A Nanobody Against a DeoR/GntR-Family Transcriptional Regulator

The target is a transcriptional regulator of the DeoR/GntR family from Enterobacteriaceae, shown here as a stretch that may be a single domain: MADFRADYLVTSVGAIESDGALMEFDVNEANVVKTMMAHARNILLVADHTKYHASAAVEIGNVAQVTALFTDELPPAALKSRLQDSQIEIILPQEDA
The binder is a nanobody, and it starts from this sequence: QVQLVESGGGSVQAGGSLRLSCAASGSTSSILVTGWYRQAPGKQRELVAAIFFNGITIYADFVKGRFTISRDNAKNTVYLQMNSLKPEDTAVYYCKAIAPKDPDPNRLESYWGQGTQVTVSS

The two are predicted to dock like this:
Amino acid sequence: MADFRADYLVTSVGAIESDGALMEFDVNEANVVKTMMAHARNILLVADHTKYHASAAVEIGNVAQVTALFTDELPPAALKSRLQDSQIEIILPQEDA
Amino acid sequence: QVQLVESGGGSVQAGGSLRLSCAASGSTSSILVTGWYRQAPGKQRELVAAIFFNGITIYADFVKGRFTISRDNAKNTVYLQMNSLKPEDTAVYYCKAIAPKDPDPNRLESYWGQGTQVTVSS
Repeated sequence: MADFRADYLVTSVGAIESDGALMEFDVNEANVVKTMMAHARNILLVADHTKYHASAAVEIGNVAQVTALFTDELPPAALKSRLQDSQIEIILPQEDA
Repeated sequence: QVQLVESGGGSVQAGGSLRLSCAASGSTSSILVTGWYRQAPGKQRELVAAIFFNGITIYADFVKGRFTISRDNAKNTVYLQMNSLKPEDTAVYYCKAIAPKDPDPNRLESYWGQGTQVTVSS
């Protein structure tokens, strides 16, 4: 059986900057995630609203690498615009029937 | 193609517990995330909890530790254990799965079950 999941990485981050930078607090975890992101064809990013306002030191990538963002609230306007311009799907908790 | 069937709903007194099941069939090895949503009359369908294929889980704030999502890969079934139920939890609960599209696996497709009613009386 083909492993369709090998084309997808599911990951979280410590922070997302307004310029789209993906950040992590721990350098060891950051190195692991950065390596996994470099080898993944598709990335599912899981992040709640606290990540839009958090501060972390280690850059691991950019939202431009992301296929879909699973989140609880719409990102701030600047970040939302970047996601939309990159055609990144934003998946929110509330769905139309 | 993925088919989802929910079960385990019913009526319970406030403070009680229920366990919901979402059995998946079809191309289940392609499922990336399975989630539980609920819809009360006059409200939008809202996320309760989700579990990704790598084991990451997410919960809505209103859950506040009362619900636990889990997965049994041998049975292709995702569970929602609901404890300390409140009348506010009364809703139809739906299972949703997201999987890569065929033939474009870089795109995503959503599948829904038919729902199971949960009623919590005071």
Every structure and every binding outcome here is computed, not measured, and may be mistaken.

The first design carries a single mutation, N54D, in the nanobody's CDR2 (residues are counted sequentially along each chain). In the starting nanobody, the side chain of Asn54 hydrogen-bonds to the backbone of the target's Val10, a strand residue, and also rests against it. The N54D variant is predicted to be a better binder than the starting design, and it becomes the current lead. Asp54 still rests against Val10, but the hydrogen bond is gone, and Leu108 in CDR3 no longer leans on the target's Tyr8. The contacts alone do not explain the gain.

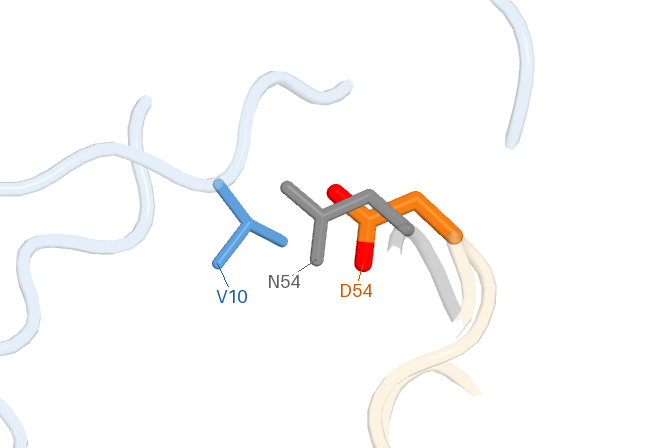
Close-up of N54D beside the target's Val10, with the old side chain in gray, the new one in orange and the target in blue. The close-ups each come from a single predicted structure, whose polar contacts are dashed; a bond that most other predictions lack is treated as absent in the text.

The next design makes the mutation L108D in CDR3. Leu108 lightly touches a group of target residues, Leu44, Thr67, Ala68, Glu89 and Ile91, most of them on strands. Carrying L108D, the binder is predicted to be severely impaired in binding relative to the current lead, which stays in place. The model finds no reliable placement for Asp108 against the target. A likely reason is charge: aspartate is poorly suited to nonpolar neighbors such as Leu44 and Ile91, and it shares its negative sign with Glu89.

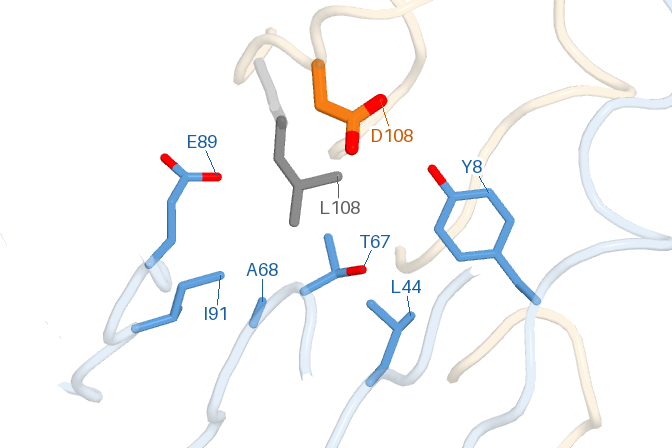
L108D, with the variant laid onto the earlier design's pose, near the target's Tyr8, Leu44, Thr67, Ala68, Glu89 and Ile91.

Three mutations come together in the following design: I31E and L32V in CDR1, and F53V in CDR2. Ile31 only grazes the target's Arg5, a helix residue. Leu32 lies against Arg5, Tyr8 and Leu44, and Phe53 covers Arg5, Tyr8 and Val10. The combination seems to hurt predicted binding badly, and the current lead is kept. None of the three new residues can be placed with confidence. Valine is smaller than either leucine or phenylalanine, so lost nonpolar surface is a plausible cause, though the design cannot say which mutation matters most.

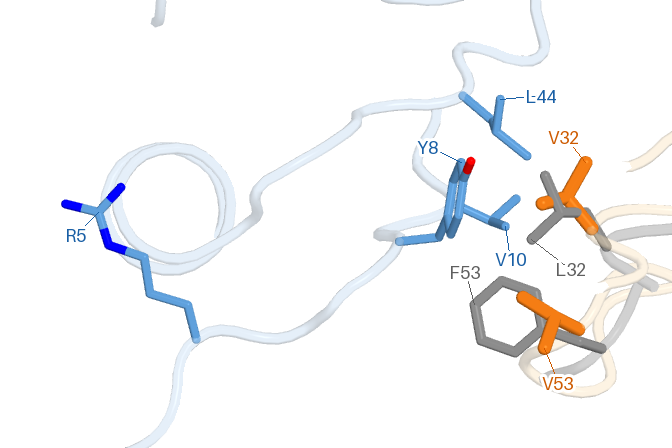
L32V and F53V near the target's Arg5, Tyr8, Val10 and Leu44.

Next come V33I and T34I in CDR1, together with D54N in CDR2, which restores the original asparagine. Val33 sits against the target's Phe70, Thr34 has no lasting contact with the target, and Asp54 rests on Val10. All told, this variant is predicted to bind the target more weakly, and the current lead stands. Ile33 still meets Phe70, Asn54 still meets Val10, and Tyr37 in the framework even gains a hydrogen bond to the target's Glu95. The contacts therefore do not account for the loss, although it agrees with the earlier preference for aspartate at position 54.

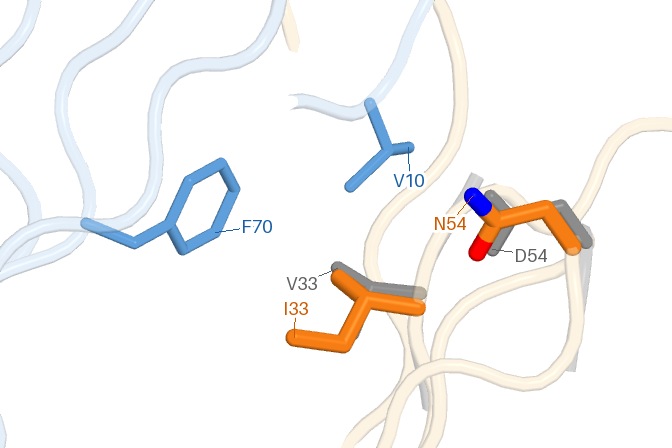
D54N and V33I near the target's Val10 and Phe70.

Another triple design combines F53I in CDR2 with N106S and L108Y in CDR3. Phe53 covers Arg5, Tyr8 and Val10 of the target, Asn106 makes slight contact with Asn42 and Thr67, and Leu108 has its light contacts around Leu44, Thr67, Ala68, Glu89 and Ile91. The binder bearing these mutations is predicted to stick to the target far worse than the current lead, which is retained. No dependable position emerges for any of the three new side chains. Isoleucine lacks the aromatic ring of phenylalanine, and tyrosine is bulkier and more polar than leucine; either change could contribute.

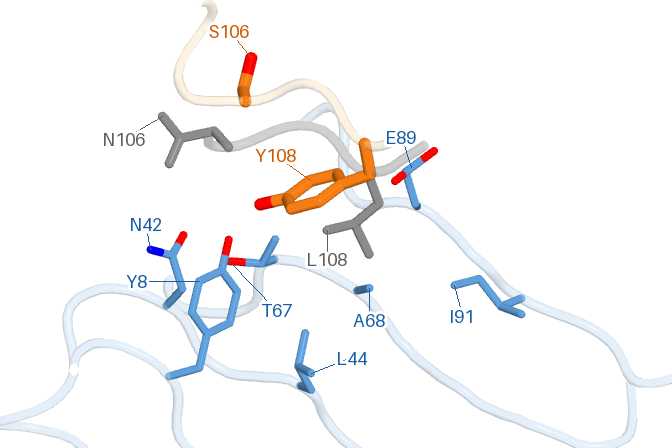
L108Y and N106S, with the variant laid onto the earlier design's pose, near the target's Tyr8, Asn42, Leu44, Thr67, Ala68, Glu89 and Ile91.

The next design tests position 53 by itself, with F53L. Phe53 in CDR2 spans the target's Arg5, Tyr8 and Val10. Compared with the current lead, F53L is predicted to reduce affinity for the target, so the lead is unchanged. Leu53 keeps only a slight touch on Val10. Around it, Leu47 and Ile58 now reach Phe70 and Asn106 hydrogen-bonds to Asn42, while Val33 loses Phe70 and Ile56 loses Val10. These gains evidently do not compensate. The likely reason is that leucine, smaller and without a ring, cannot cover Arg5 and Tyr8 as phenylalanine does.

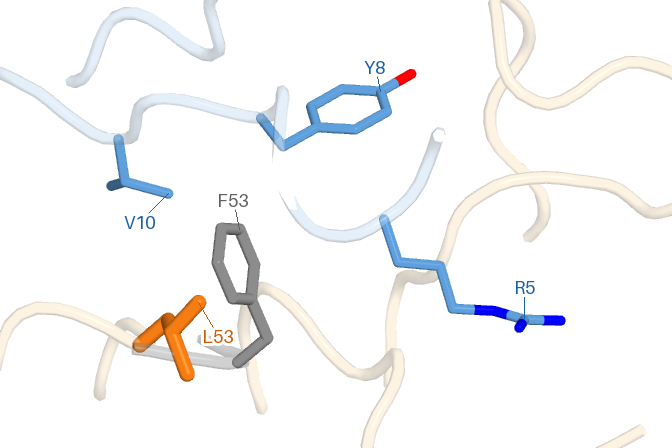
F53L near the target's Arg5, Tyr8 and Val10.

Two CDR3 mutations follow, I98V and P105I. Ile98 lies against the target's Phe70 and Ile91, both on strands, and Pro105 offers a backbone hydrogen bond to Tyr8. The variant looks like a worse binder than the current lead by prediction, and it is set aside. Neither Val98 nor Ile105 holds a lasting contact with the target, while Tyr37 now touches Pro93. Valine is slightly smaller than isoleucine, which may cost contact at position 98, but the loss of the Tyr8 hydrogen bond is an equally good candidate.

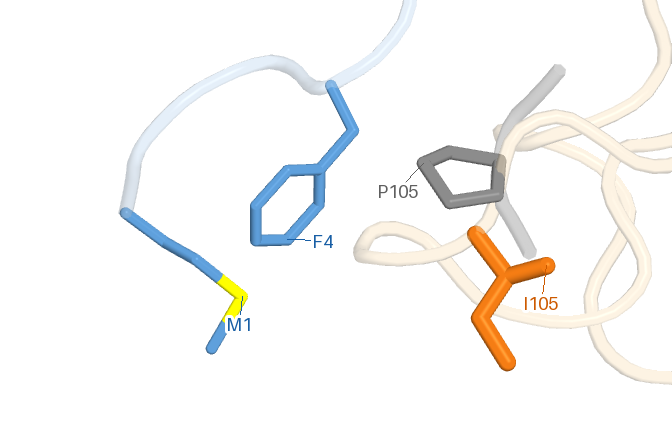
P105I near the target's Met1 and Phe4.

The next design pairs S29H in CDR1 with D54Y in CDR2. Ser29 makes a backbone hydrogen bond to the target's Arg5, and Asp54 rests against Val10. Carrying both mutations, the binder is predicted to be severely impaired in binding relative to the current lead, which remains. Neither His29 nor Tyr54 receives a trustworthy placement. Both are much larger than the residues they replace, so crowding is a reasonable guess, and D54Y also removes a negative charge. The pair leaves their separate effects unknown.

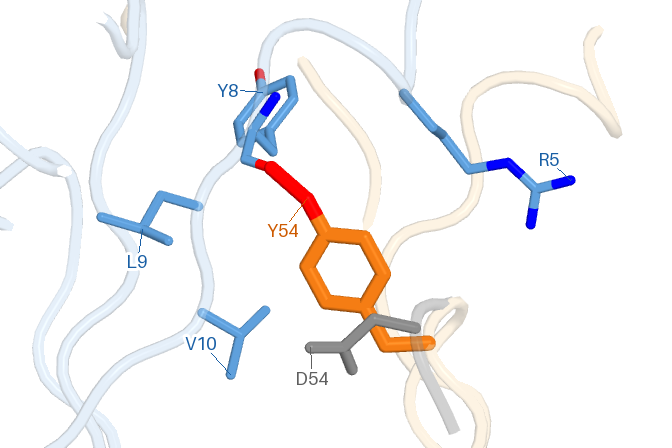
D54Y near the target's Arg5, Tyr8, Leu9 and Val10.

Position 53 returns in a design that joins F53I in CDR2 to P100Y in CDR3. Phe53 covers Arg5, Tyr8 and Val10 of the target, and Pro100 also lies against Tyr8. Together the mutations seem to hurt predicted binding badly, and the current lead holds its place. The model cannot settle either Ile53 or Tyr100 on the target. As with leucine at this position, isoleucine brings no aromatic ring to the surface around Tyr8, which may explain part of the loss; what P100Y adds cannot be separated.

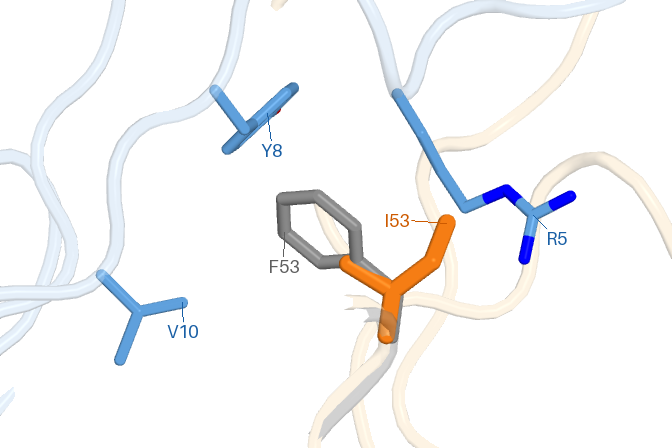
F53I, with the variant laid onto the earlier design's pose, near the target's Arg5, Tyr8 and Val10.

The following design changes three nonpolar residues: L32H in CDR1, F53E in CDR2 and I98L in CDR3. Leu32 contacts the target's Arg5, Tyr8 and Leu44, Phe53 contacts Arg5, Tyr8 and Val10, and Ile98 contacts Phe70 and Ile91. All told, the variant is predicted to bind the target far more weakly, and the current lead is not replaced. None of the new side chains has a confident position. Histidine and glutamate are polar where leucine and phenylalanine meet largely nonpolar surface, which is the likeliest problem. I98L, a swap between residues of equal size, cannot be judged here.

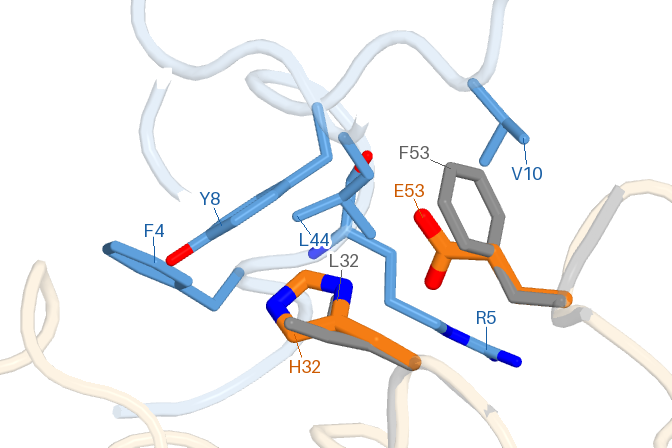
F53E and L32H, with the variant laid onto the earlier design's pose, near the target's Phe4, Arg5, Tyr8, Val10 and Leu44.

CDR3 is changed again with I98W and N106R. Ile98 lies against the target's Phe70 and Ile91, and Asn106 lightly touches Asn42 and Thr67. The binder bearing these mutations is predicted to stick to the target better than the current lead, and it takes over that role. Trp98 stays on Phe70 and Ile91, while Arg106 brushes a wider set of target residues: Asn42, Ala64, Gln65, Val66 and Thr67. Tryptophan's large aromatic surface suits nonpolar partners such as these, and arginine's longer reach may help as well, but the design does not separate the two.

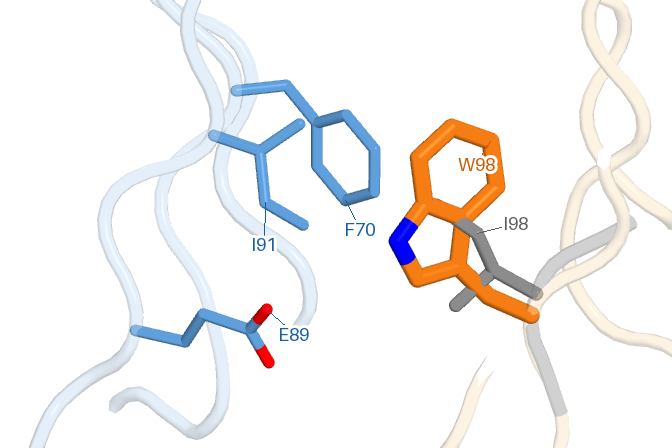
I98W near the target's Phe70, Glu89 and Ile91.

A single mutation, R107K, comes next in CDR3. Arg107 hydrogen-bonds to the target's Gln87, a loop residue. R107K, compared with the current lead, is predicted to preserve affinity for the target, so the lead carries on without it. Lys107 makes only light contact with Thr67 and Gln87, and Arg45 in the framework now touches Ala97. Since lysine keeps the positive charge, the exchange is a mild one, which fits the small effect.

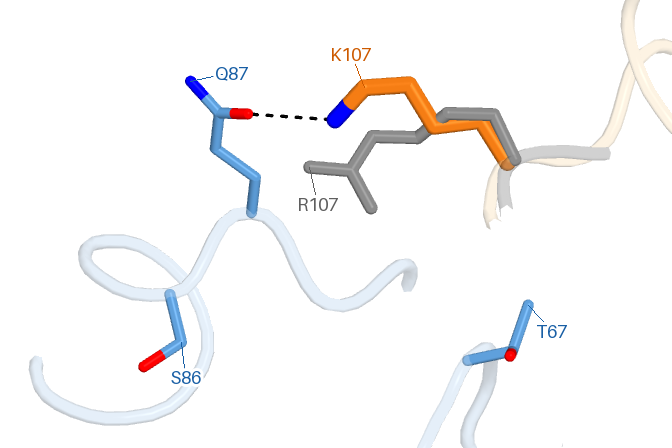
R107K near the target's Thr67, Ser86 and Gln87.

The next design combines S30P in CDR1 with P100S in CDR3. Ser30 just grazes the target's Phe4, on a helix, while Pro100 lies against Phe4 and Tyr8. The variant is predicted to be a worse binder than the current lead, which continues. Pro30 and Leu32 now rest on Phe4, but Ser100 keeps only Tyr8, and Ser29 loses its backbone hydrogen bond to Arg5. Serine is smaller and more polar than proline, so a poorer fit to the two aromatic residues is a possible cause, alongside the lost hydrogen bond.

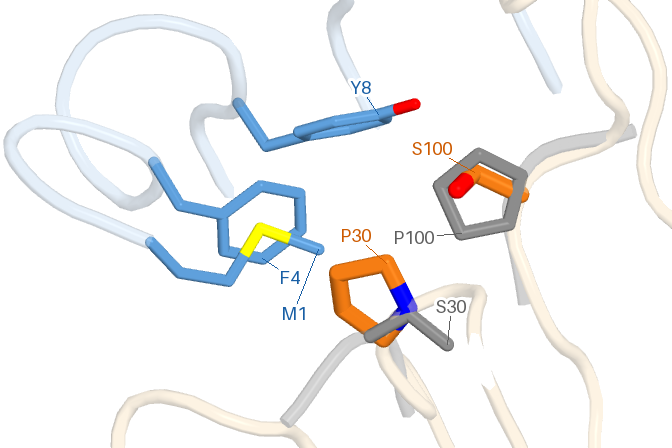
P100S and S30P near the target's Met1, Phe4 and Tyr8.

Three mutations follow together: I56T in CDR2, with A99L and R107K in CDR3. Ile56 rests against the target's Val10, Ala99 has no lasting contact, and Arg107 hydrogen-bonds to Gln87. Carrying all three, the binder is predicted to be improved in binding relative to the current lead, and it becomes the new one. Thr56 still meets Val10, Leu99 still has no settled partner, and Lys107 keeps the hydrogen bond to Gln87, while Arg45 gains contact with Ala97. These modest changes do not explain the gain. R107K alone made no difference earlier, so I56T, A99L or the combination is the likelier source.

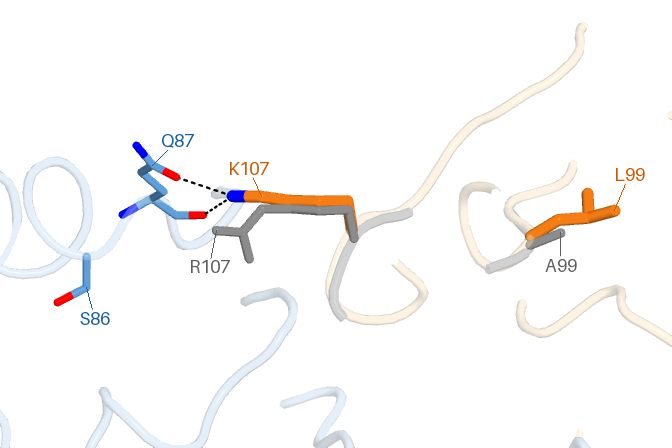
R107K and A99L near the target's Ser86 and Gln87.

CDR1 is the site of the next two mutations, T28S and L32E. Thr28 has no lasting contact with the target, whereas Leu32 lies against Tyr8 and Leu44. The pair seems to hurt predicted binding badly, and the current lead is kept. Ser28 remains without a contact, and Glu32 stays near Tyr8 but loses Leu44. A charged side chain is a poor match for a nonpolar leucine, so L32E is the more likely culprit, though T28S is not tested apart from it.

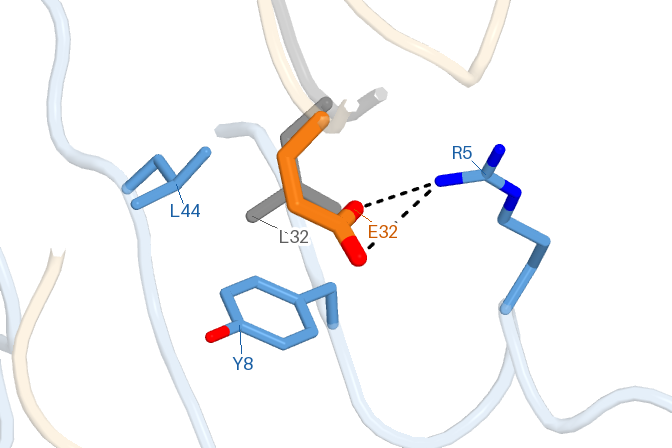
L32E near the target's Arg5, Tyr8 and Leu44.

The last design joins L32I in CDR1 to R106Y and K107Q in CDR3. Leu32 rests on the target's Tyr8 and Leu44, Arg106 lightly touches Asn42 and Thr67, and Lys107 hydrogen-bonds to Gln87. All told, the variant is predicted to bind the target far more weakly, and the current lead is final. Ile32 keeps both of its partners, and Tyr106 lightly touches Arg41, Asn42 and Thr67, but Gln107 has no lasting contact. Two positive charges and a hydrogen bond disappear together, which may explain much of the loss.

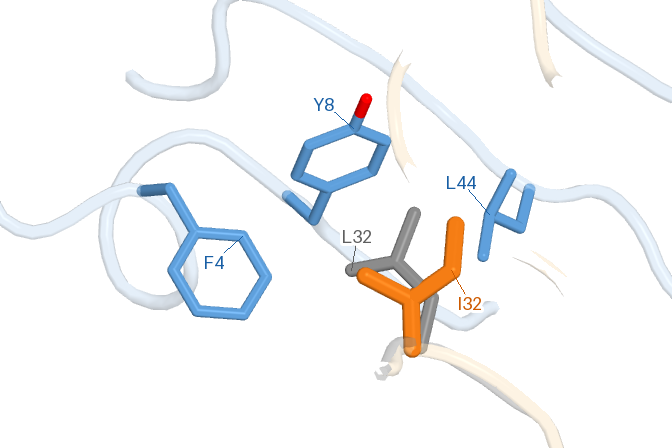
L32I near the target's Phe4, Tyr8 and Leu44.

The overall best design therefore carries N54D, I56T, I98W, A99L, N106R and R107K, and it is predicted to bind far better than the starting nanobody: QVQLVESGGGSVQAGGSLRLSCAASGSTSSILVTGWYRQAPGKQRELVAAIFFDGTTIYADFVKGRFTISRDNAKNTVYLQMNSLKPEDTAVYYCKAWLPKDPDPRKLESYWGQGTQVTVSS

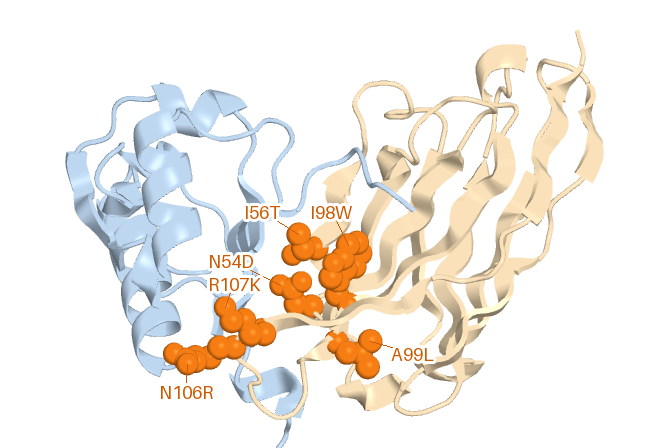
The whole final complex, with the target in pale blue, the binder in pale orange and the side chains that differ from the start as orange spheres.

What the predictions favor is, first, a nonpolar core facing the target's strands. Position 53 calls for phenylalanine over Arg5, Tyr8 and Val10: leucine alone weakens predicted binding, and valine, isoleucine and glutamate all appear in designs that fare far worse. Position 32 is best left as leucine, since every design that replaces it does badly, though always with other mutations present. Position 98 favors a large aromatic such as tryptophan against Phe70 and Ile91, with the caveat that it arrived with N106R. Position 108 should stay nonpolar; aspartate there is strongly disfavored on its own.

Around this core, aspartate at position 54 is preferred to asparagine, and the bulky tyrosine is best avoided. Threonine at 56 is acceptable beside Val10. Positively charged residues at 106 and 107 look favorable, with arginine and lysine nearly interchangeable at 107. The prolines at 100 and 105 are worth keeping, as is the small serine at 29, whose backbone meets Arg5, although no design isolates any of these three. At the other edge, Lys96 forms a salt bridge with the target's Glu95, Gln44 hydrogen-bonds to Asp96, and Arg45 and Leu47 pair through their backbones with Glu95 and Pro93. These contacts persist from start to finish but are never tested by mutation, so keeping them is a sensible precaution and not a demonstrated need.